# Fitting a nanobody to a helical face of a DUF305 protein

A helix offers a binder little to reach into. At this site on a DUF305 domain-containing protein from Pseudomonadota, small alanines and a threonine lay among acidic and basic side chains, with a tryptophan toward one end. The chemical problem was to cover the low, nonpolar patches while accommodating charges of both signs beside them.

Target sequence: MAAPNPTDPPATQGYKKSMNDMMANMPTFTGEADADFMRQMKGHHQAAIAMAETELRYGEDPQARALAAKIIRDQRAEIAEIDTWLAAKK

Starting nanobody sequence: QVQLQESGGGLVQAGGSLRLSCAASGNTSDIVGMGWYRQAPGKEREFVAGIVRSFTANADSVKGRFTISRDNAKNTVYLQMNSLKPEDTAVYYCAAEDIFSDDDYWGQGTQVTVSS

The two are predicted to dock like this:
Amino acid sequence: MAAPNPTDPPATQGYKKSMNDMMANMPTFTGEADADFMRQMKGHHQAAIAMAETELRYGEDPQARALAAKIIRDQRAEIAEIDTWLAAKK
Amino acid sequence: QVQLQESGGGLVQAGGSLRLSCAASGNTSDIVGMGWYRQAPGKEREFVAGIVRSFTANADSVKGRFTISRDNAKNTVYLQMNSLKPEDTAVYYCAAEDIFSDDDYWGQGTQVTVSS
Repeated sequence: MAAPNPTDPPATQGYKKSMNDMMANMPTFTGEADADFMRQMKGHHQAAIAMAETELRYGEDPQARALAAKIIRDQRAEIAEIDTWLAAKK
Repeated sequence: QVQLQESGGGLVQAGGSLRLSCAASGNTSDIVGMGWYRQAPGKEREFVAGIVRSFTANADSVKGRFTISRDNAKNTVYLQMNSLKPEDTAVYYCAAEDIFSDDDYWGQGTQVTVSS
């Protein structure tokens, strides 16, 4: 549960938004295991990237920022793989 | 920016083969994937094959006949097209995806014509 709070610091607002957006944009399920995995995992990756972007905007710790940057690069590449798989199934 | 140049298209008889090439130039260090699309007259552009890192996929309509490959040293992807059919006639476009951009890069296309 990521209920918004007007007094949240900007980073907390960003993290909550990422989670809420993921839930609001959840893909419909098809009943096919591989397609459902790929579509749902893309949504999770998009949320993780948004959280990592919030960390890079507001975070100060070098190790946390380095992990955020790595997450963005790796998960954008995985989204590209997912999209290629989905394109092949149409 | 990134520029894509396709080559290798042409006229070929049914059952024949062609090899398309797509060379990427410019700032290519952030290209994560490349692929081929095609568009026949009066039809929508459709996915043919893609390669992202080591992951590859082909559209069902070309599976077993077309093979995508990449030469990282030359920033070039290839589409080996075997057992060509008249229905493969189309303009073939190379596309590339930048890891940091939502927009794809596109080549100008190369015509493939398969005669019966």

In the starting model, the nanobody's V32 in CDR1, the first binding loop, touched target A77. V52, R53, F55 and A57 in CDR2 covered the target from A77 to W85. I99 in CDR3 lay against target R73, R76 and A77, while framework F47 met target T84, A87 and A88.

Nothing here was measured: all structures and binding effects were computed, and are presumably reasonable estimates. Each trial applied one or more swaps to the template, meaning the best nanobody design up to that point.

## Trial 1: E97R

The CDR3 swap E97R was predicted to boost binding. Glutamate had only grazed target A80, whereas arginine formed a salt bridge with target D83. Placing a long, positive side chain near that carboxylate was the likely benefit. Nearby, binder I99 gained a backbone hydrogen bond to target R76, and binder F100 settled against target R73. This design became the template.

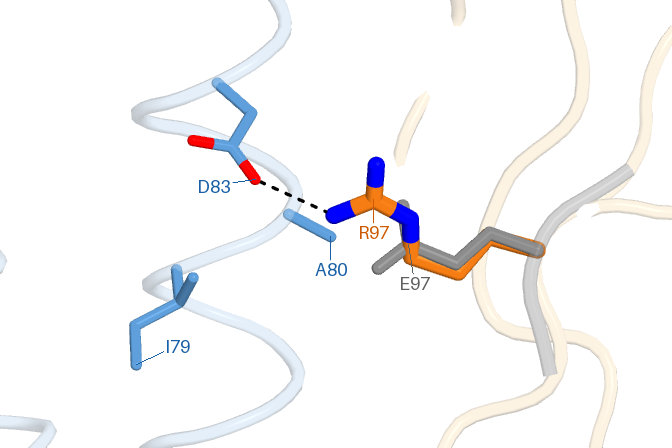
E97R beside target I79, A80 and D83, with the old side chain in gray, the new one in orange and target residues in blue. The close-ups each come from a single predicted structure, whose polar contacts are dashed; a bond that most other predictions lack is treated as absent in the text.

## Trial 2: V52F

With V52F in CDR2, the design ranked far worse. Valine had fitted against target A80 and E81, but the phenylalanine variant could not be placed reliably on the target. The ring probably needed more room than this close approach to the helix allowed. V52 stayed.

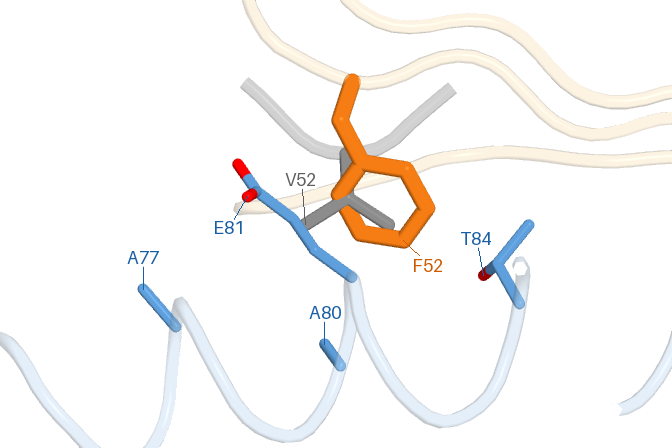
V52F with target A77, A80, E81 and T84.

## Trial 3: A59I

A59I, at the end of CDR2, left predicted binding about the same. Alanine had scarcely reached target A88, and the longer isoleucine rested against it. An added nonpolar contact at the rim apparently counted for little, and the template kept A59.

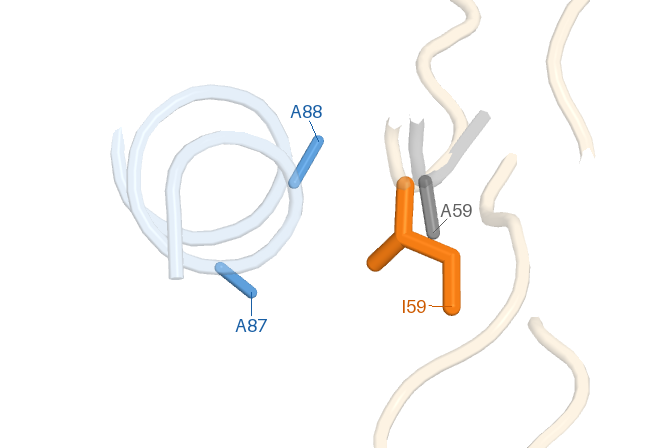
A59I near target A87 and A88.

## Trial 4: I99L

The CDR3 variant I99L ranked about level with the template. Isoleucine had contacted target R73 and made a backbone hydrogen bond to target R76, while leucine lay against target R76 and A77. These equally sized hydrophobic residues seemed to offer comparable ways of covering the patch. I99 was retained.

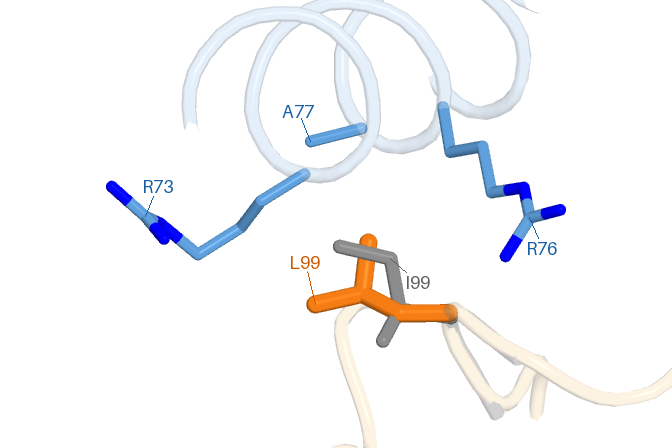
I99L with target R73, R76 and A77.

## Trial 5: R53M

R53M in CDR2 was predicted to diminish binding. Arginine had leaned on target A77 and formed a salt bridge with target E81. Methionine held no consistent contact, and binder A57 also lost its contact with target T84. A long, flexible chain was apparently insufficient without the positive charge, so R53 remained.

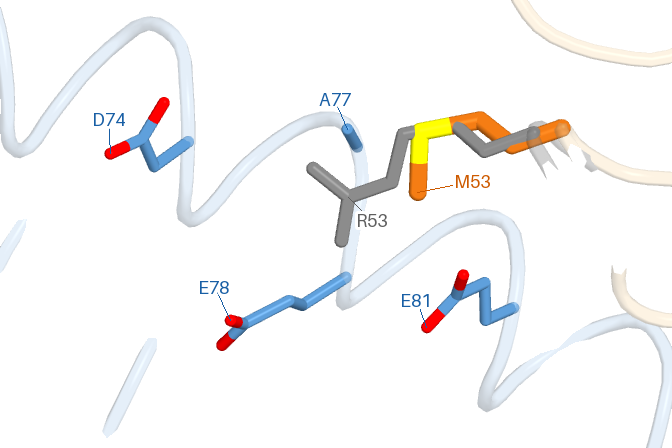
R53M near target D74, A77, E78 and E81.

## Trial 6: G50Y+R53W+I99W

The combination G50Y+R53W+I99W was computed to be strongly unfavorable. In the template, binder G50 had skimmed target T84, binder R53 had paired with target E81, and binder I99 had engaged target R73 and R76. With large aromatics at these CDR2 and CDR3 positions, no dependable binding arrangement emerged. Crowding and the loss of charge were both plausible causes, but no single swap could be blamed. None was kept.

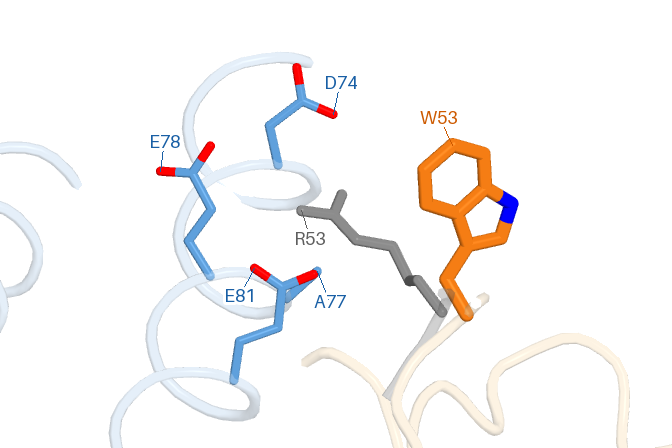
R53W near target D74, A77, E78 and E81, with the variant laid onto the earlier design's pose.

## Trial 7: S29D

Predicted binding was essentially unchanged by S29D in CDR1. Neither serine nor aspartate kept in touch with the target, so the added negative charge presumably faced solvent and had little to act on. The template kept S29.

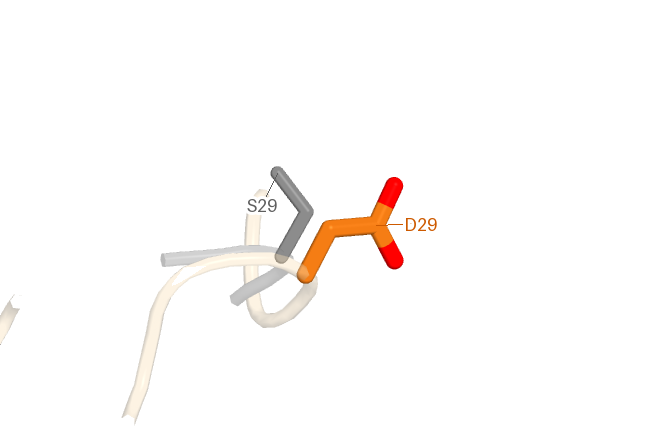
S29D, with no target residue close enough to be drawn.

## Trial 8: R97E+I99L+F100R

The CDR3 variant R97E+I99L+F100R was predicted to bind worse. Returning position 97 to glutamate replaced the salt bridge to target D83 with a close approach of like charges. Binder L99 only brushed the helix, and binder R100 lacked the contact that phenylalanine had made with target R73. Trials 1 and 4 made R97E a likelier cause than I99L, although the share due to F100R was unknown. The template was unchanged.

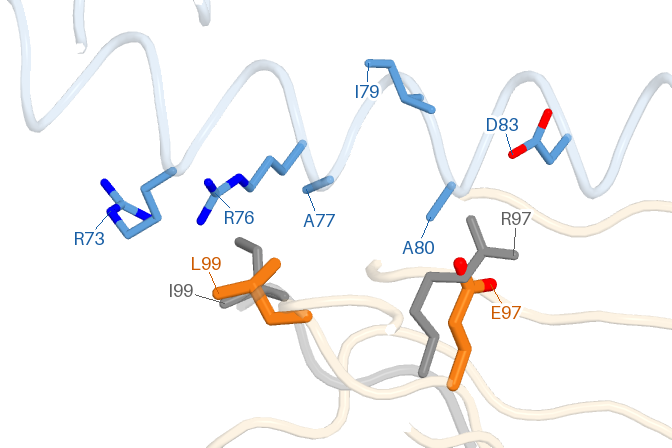
I99L and R97E with target R73, R76, A77, I79, A80 and D83.

## Trial 9: D30I+G50P+N58G

Together, D30I+G50P+N58G were predicted to destabilize the complex severely. Binder D30 in CDR1, and G50 and N58 in CDR2, had made only glancing contact with target R73, T84 and A88, respectively, yet the variant had no convincing position on the target. Such light contacts did not explain so large an effect. Proline restricts the backbone and glycine loosens it, so a change in CDR2 shape was one possibility. The swaps were discarded.

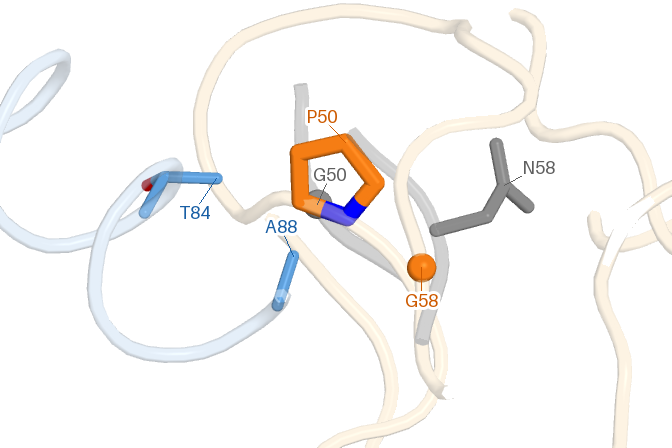
G50P and N58G near target T84 and A88, with the variant superimposed on the earlier design's pose.

## Trial 10: V52Y

V52Y in CDR2 ranked far worse than the template. Where valine had nestled against target A80 and E81, tyrosine left the binding geometry uncertain. The result echoed V52F and suggested that an aromatic ring, with or without a hydroxyl, was too bulky here. Valine was kept.

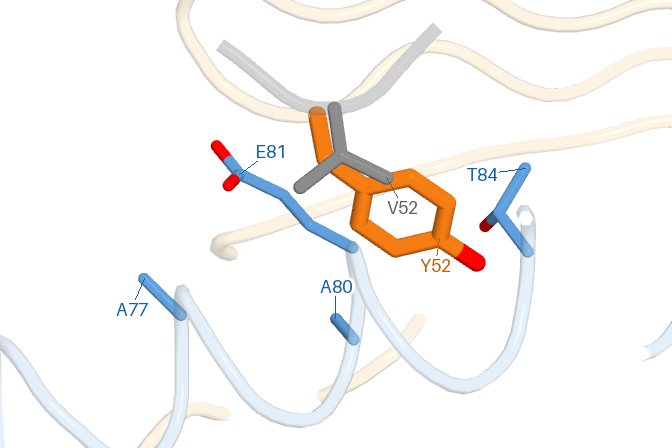
V52Y with target A77, A80, E81 and T84.

## Trial 11: V52Y+R97K+F100Y

V52Y+R97K+F100Y was predicted to diminish binding sharply. The template's residues had contacted target A80 and E81 from position 52, D83 from position 97 and R73 from position 100, but the variant yielded no trustworthy complex. V52Y alone had already produced a similar result, so the conservative CDR3 swaps could not be judged, except that they did not rescue it. None was carried forward.

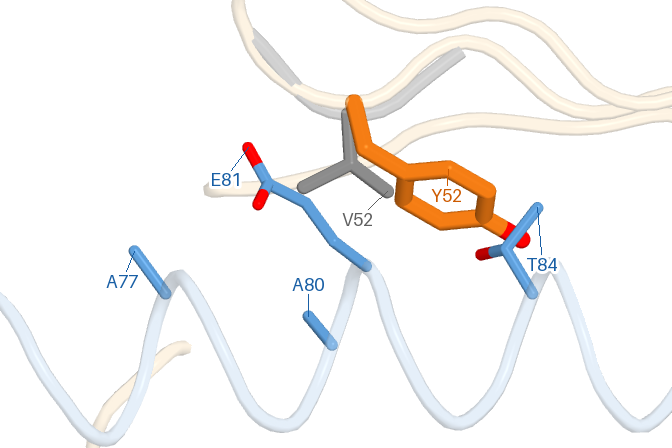
V52Y near target A77, A80, E81 and T84, with the variant overlaid on the earlier design's pose.

## Trial 12: I99T

The CDR3 swap I99T was computed to be unfavorable. Isoleucine's contact with target R73 and backbone hydrogen bond to target R76 gave way to a faint touch on R76. Binder F100 also came away from target R73. Since leucine had been tolerated, threonine was probably too small or too polar for this patch, where the hydrocarbon stems of the target's arginines offered nonpolar surface. I99 stayed.

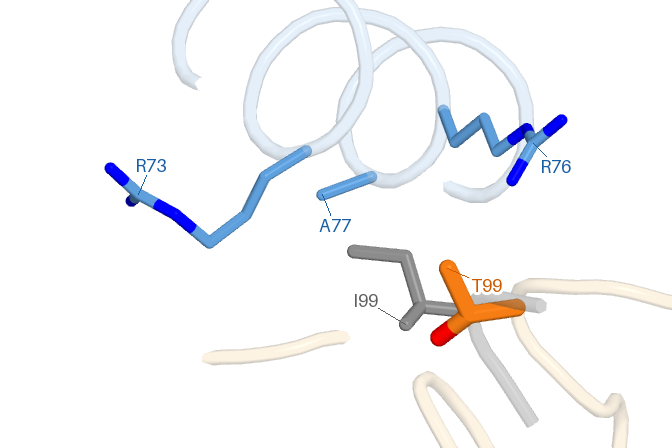
I99T beside target R73, R76 and A77.

## Trial 13: R53N

With R53N in CDR2, the nanobody was predicted to bind worse. The short, neutral asparagine kept neither the contact with target A77 nor the salt bridge to target E81. Both a nonpolar and a polar replacement had now fallen short, pointing to arginine's combination of charge and reach. The swap was dropped.

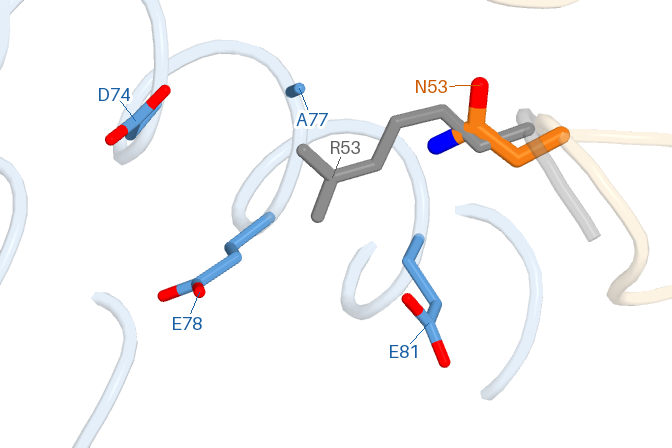
R53N near target D74, A77, E78 and E81.

## Trial 14: A57Y

A57Y in CDR2 was predicted to stabilize the complex. Alanine had reached only target T84, while tyrosine lay against both T84 and W85. Its neighbors adjusted: binder V52 gained contact with target T84, and binder F55 gave up target W85. Unlike position 52, this position apparently had room for a ring, along with a broad tryptophan surface to cover. The design, now carrying E97R+A57Y, became the template.

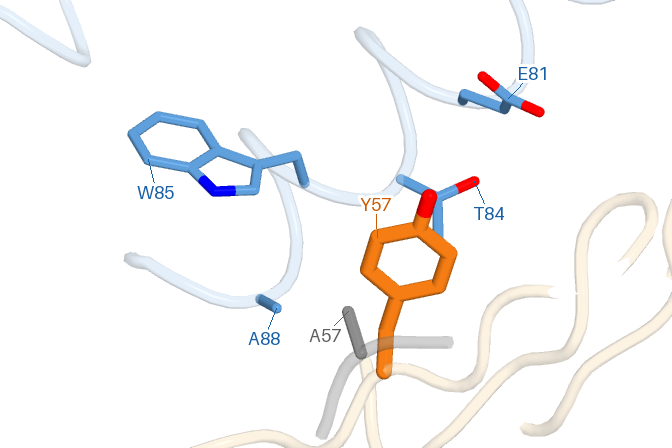
A57Y with target E81, T84, W85 and A88.

## Trial 15: V52D+F55I+Y57T

The CDR2 variant V52D+F55I+Y57T ranked far worse. The original side chains had together covered target A80, E81, T84 and W85, and their replacements gave no credible docking arrangement. Aspartate would have brought a negative charge near target E81, while the other swaps removed aromatic surface. Either change could have mattered, and the trial did not separate them. The template stood.

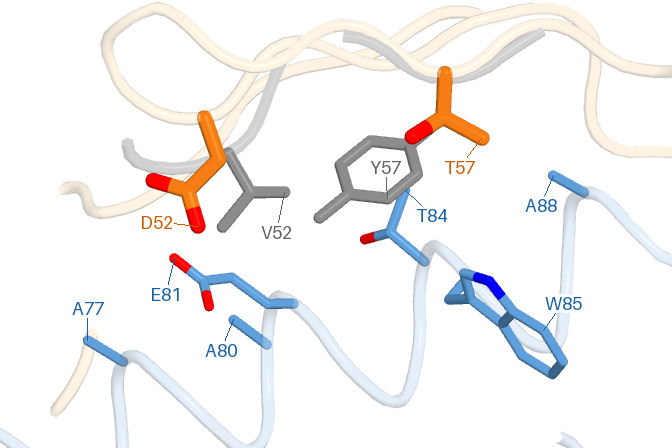
V52D and Y57T near target A80, E81, T84 and W85, with the variant laid onto the earlier design's pose.

## Trial 16: F100E+S101T+D104Y

The CDR3 variant F100E+S101T+D104Y ranked better. Binder position 100 exchanged its contact with target R73 for a backbone hydrogen bond to target R76, and the unchanged binder D102 came to rest against R76 too. Binder position 101 lost its slight touch on that arginine, while binder Y104 just reached target D83, where aspartate had made no lasting contact.

Moving negative charge toward the target's arginines and away from its D83 may have helped, as may a shift in loop shape. The new hydrogen bond involved backbone, however, and no swap was tested alone. All three entered the template.

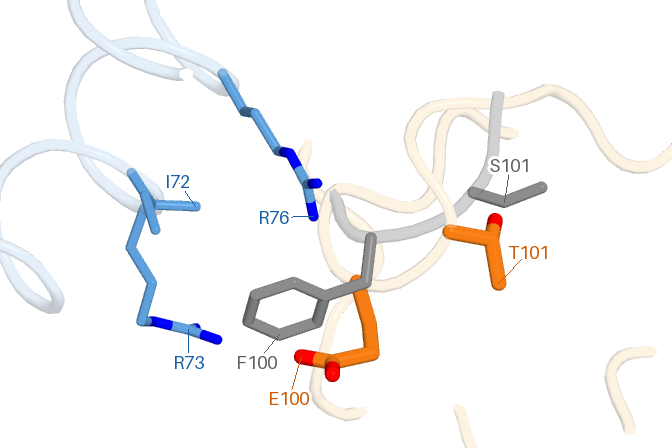
F100E and S101T beside target I72, R73 and R76.

## Trial 17: D30Q+R53M+F55Y

D30Q+R53M+F55Y, spanning CDR1 and CDR2, was predicted to bind much worse. In this template, binder D30 formed a salt bridge with target R73, whereas glutamine found no stable partner. Binder M53 touched target A77 and E81 without arginine's salt bridge, and binder Y55 met target E81 as phenylalanine had. Target R76 also lost its backbone hydrogen bond with binder I99 and its contact with binder D102.

The missing charge pairs offered a reasonable explanation, consistent with trial 5, although each swap's share remained uncertain. None was adopted.

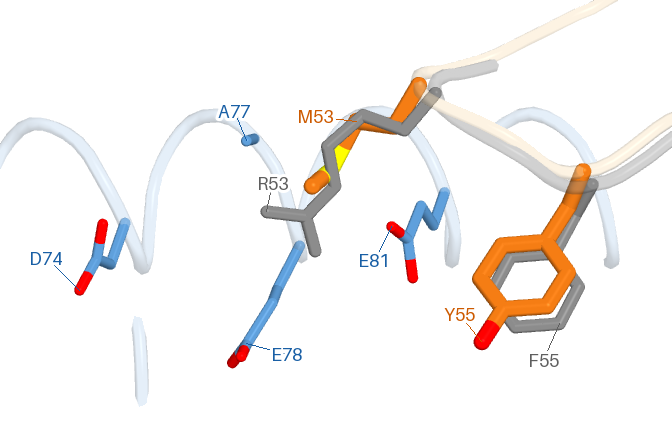
R53M and F55Y with target D74, A77, E78 and E81.

## Trial 18: I99P

I99P in CDR3 was computed to be highly unfavorable. Isoleucine had spanned target R73, R76 and A77, with a backbone hydrogen bond to R76, whereas proline merely rested against R76. Binder E100 lost its own backbone hydrogen bond to that residue, binder D102 came away from it, and the salt bridge from binder D30 to target R73 disappeared.

New packing of binder R97 against target D83 and binder E100 against target R76 did not compensate. Proline's ring probably forced the loop out of its useful shape. The template kept I99.

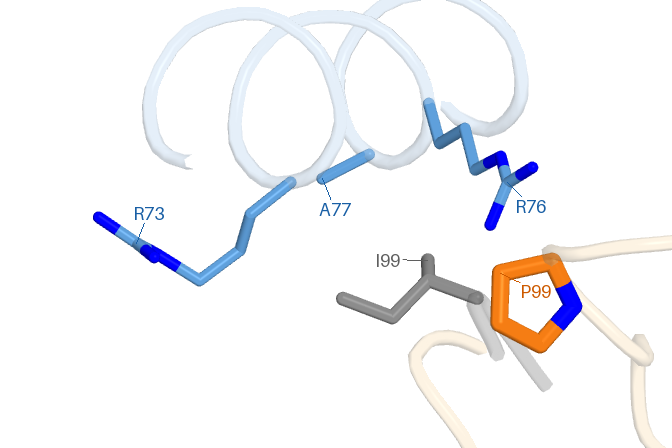
I99P with target R73, R76 and A77.

## The resulting design

The best design came from trial 16 and carried A57Y+E97R+F100E+S101T+D104Y. It ranked far better than the starting nanobody, and its interface was predicted with moderate confidence.

Final sequence: QVQLQESGGGLVQAGGSLRLSCAASGNTSDIVGMGWYRQAPGKEREFVAGIVRSFTYNADSVKGRFTISRDNAKNTVYLQMNSLKPEDTAVYYCAARDIETDDYYWGQGTQVTVSS

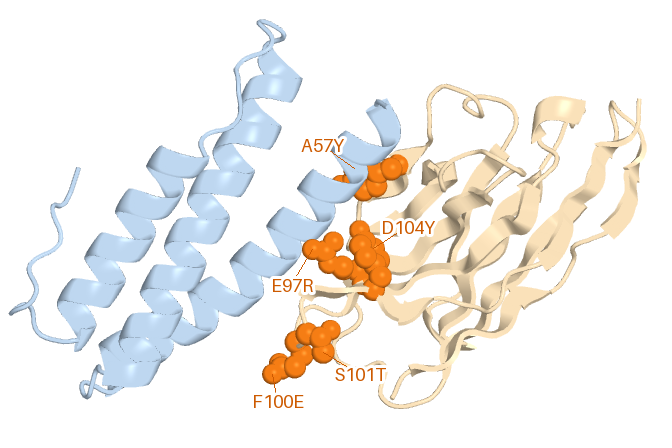
The whole final complex, with the target in pale blue, the binder in pale orange and side chains that differ from the start as orange spheres.

## What this target wanted from a binder

The predictions favored complementary charges along the helix. Arginines at binder positions 53 and 97 paired with target E81 and D83, and each was supported by single swaps. Binder D30 paired with target R73, though its contribution was never isolated. Around target R76, the favored CDR3 made backbone hydrogen bonds through positions 99 and 100, with binder D102 alongside.

Between the charges, the predictions favored side chains sized to the space: compact valine at binder position 52, tyrosine at 57 against target T84 and W85, and isoleucine or leucine at 99. Binder V32, F47 and F55 supplied further packing but were not tested individually. Binder K63 remained near the like charge of target K89, a possible liability that went unexplored.

The predictions argued against aromatic rings at binder position 52, neutral replacements at 53, an acid at 97, and threonine or proline at 99. The peripheral swaps at 29 and 59 made little difference. Overall, they favored a binder that covered the helix's low patches without crowding them and met the flanking charges with their opposites.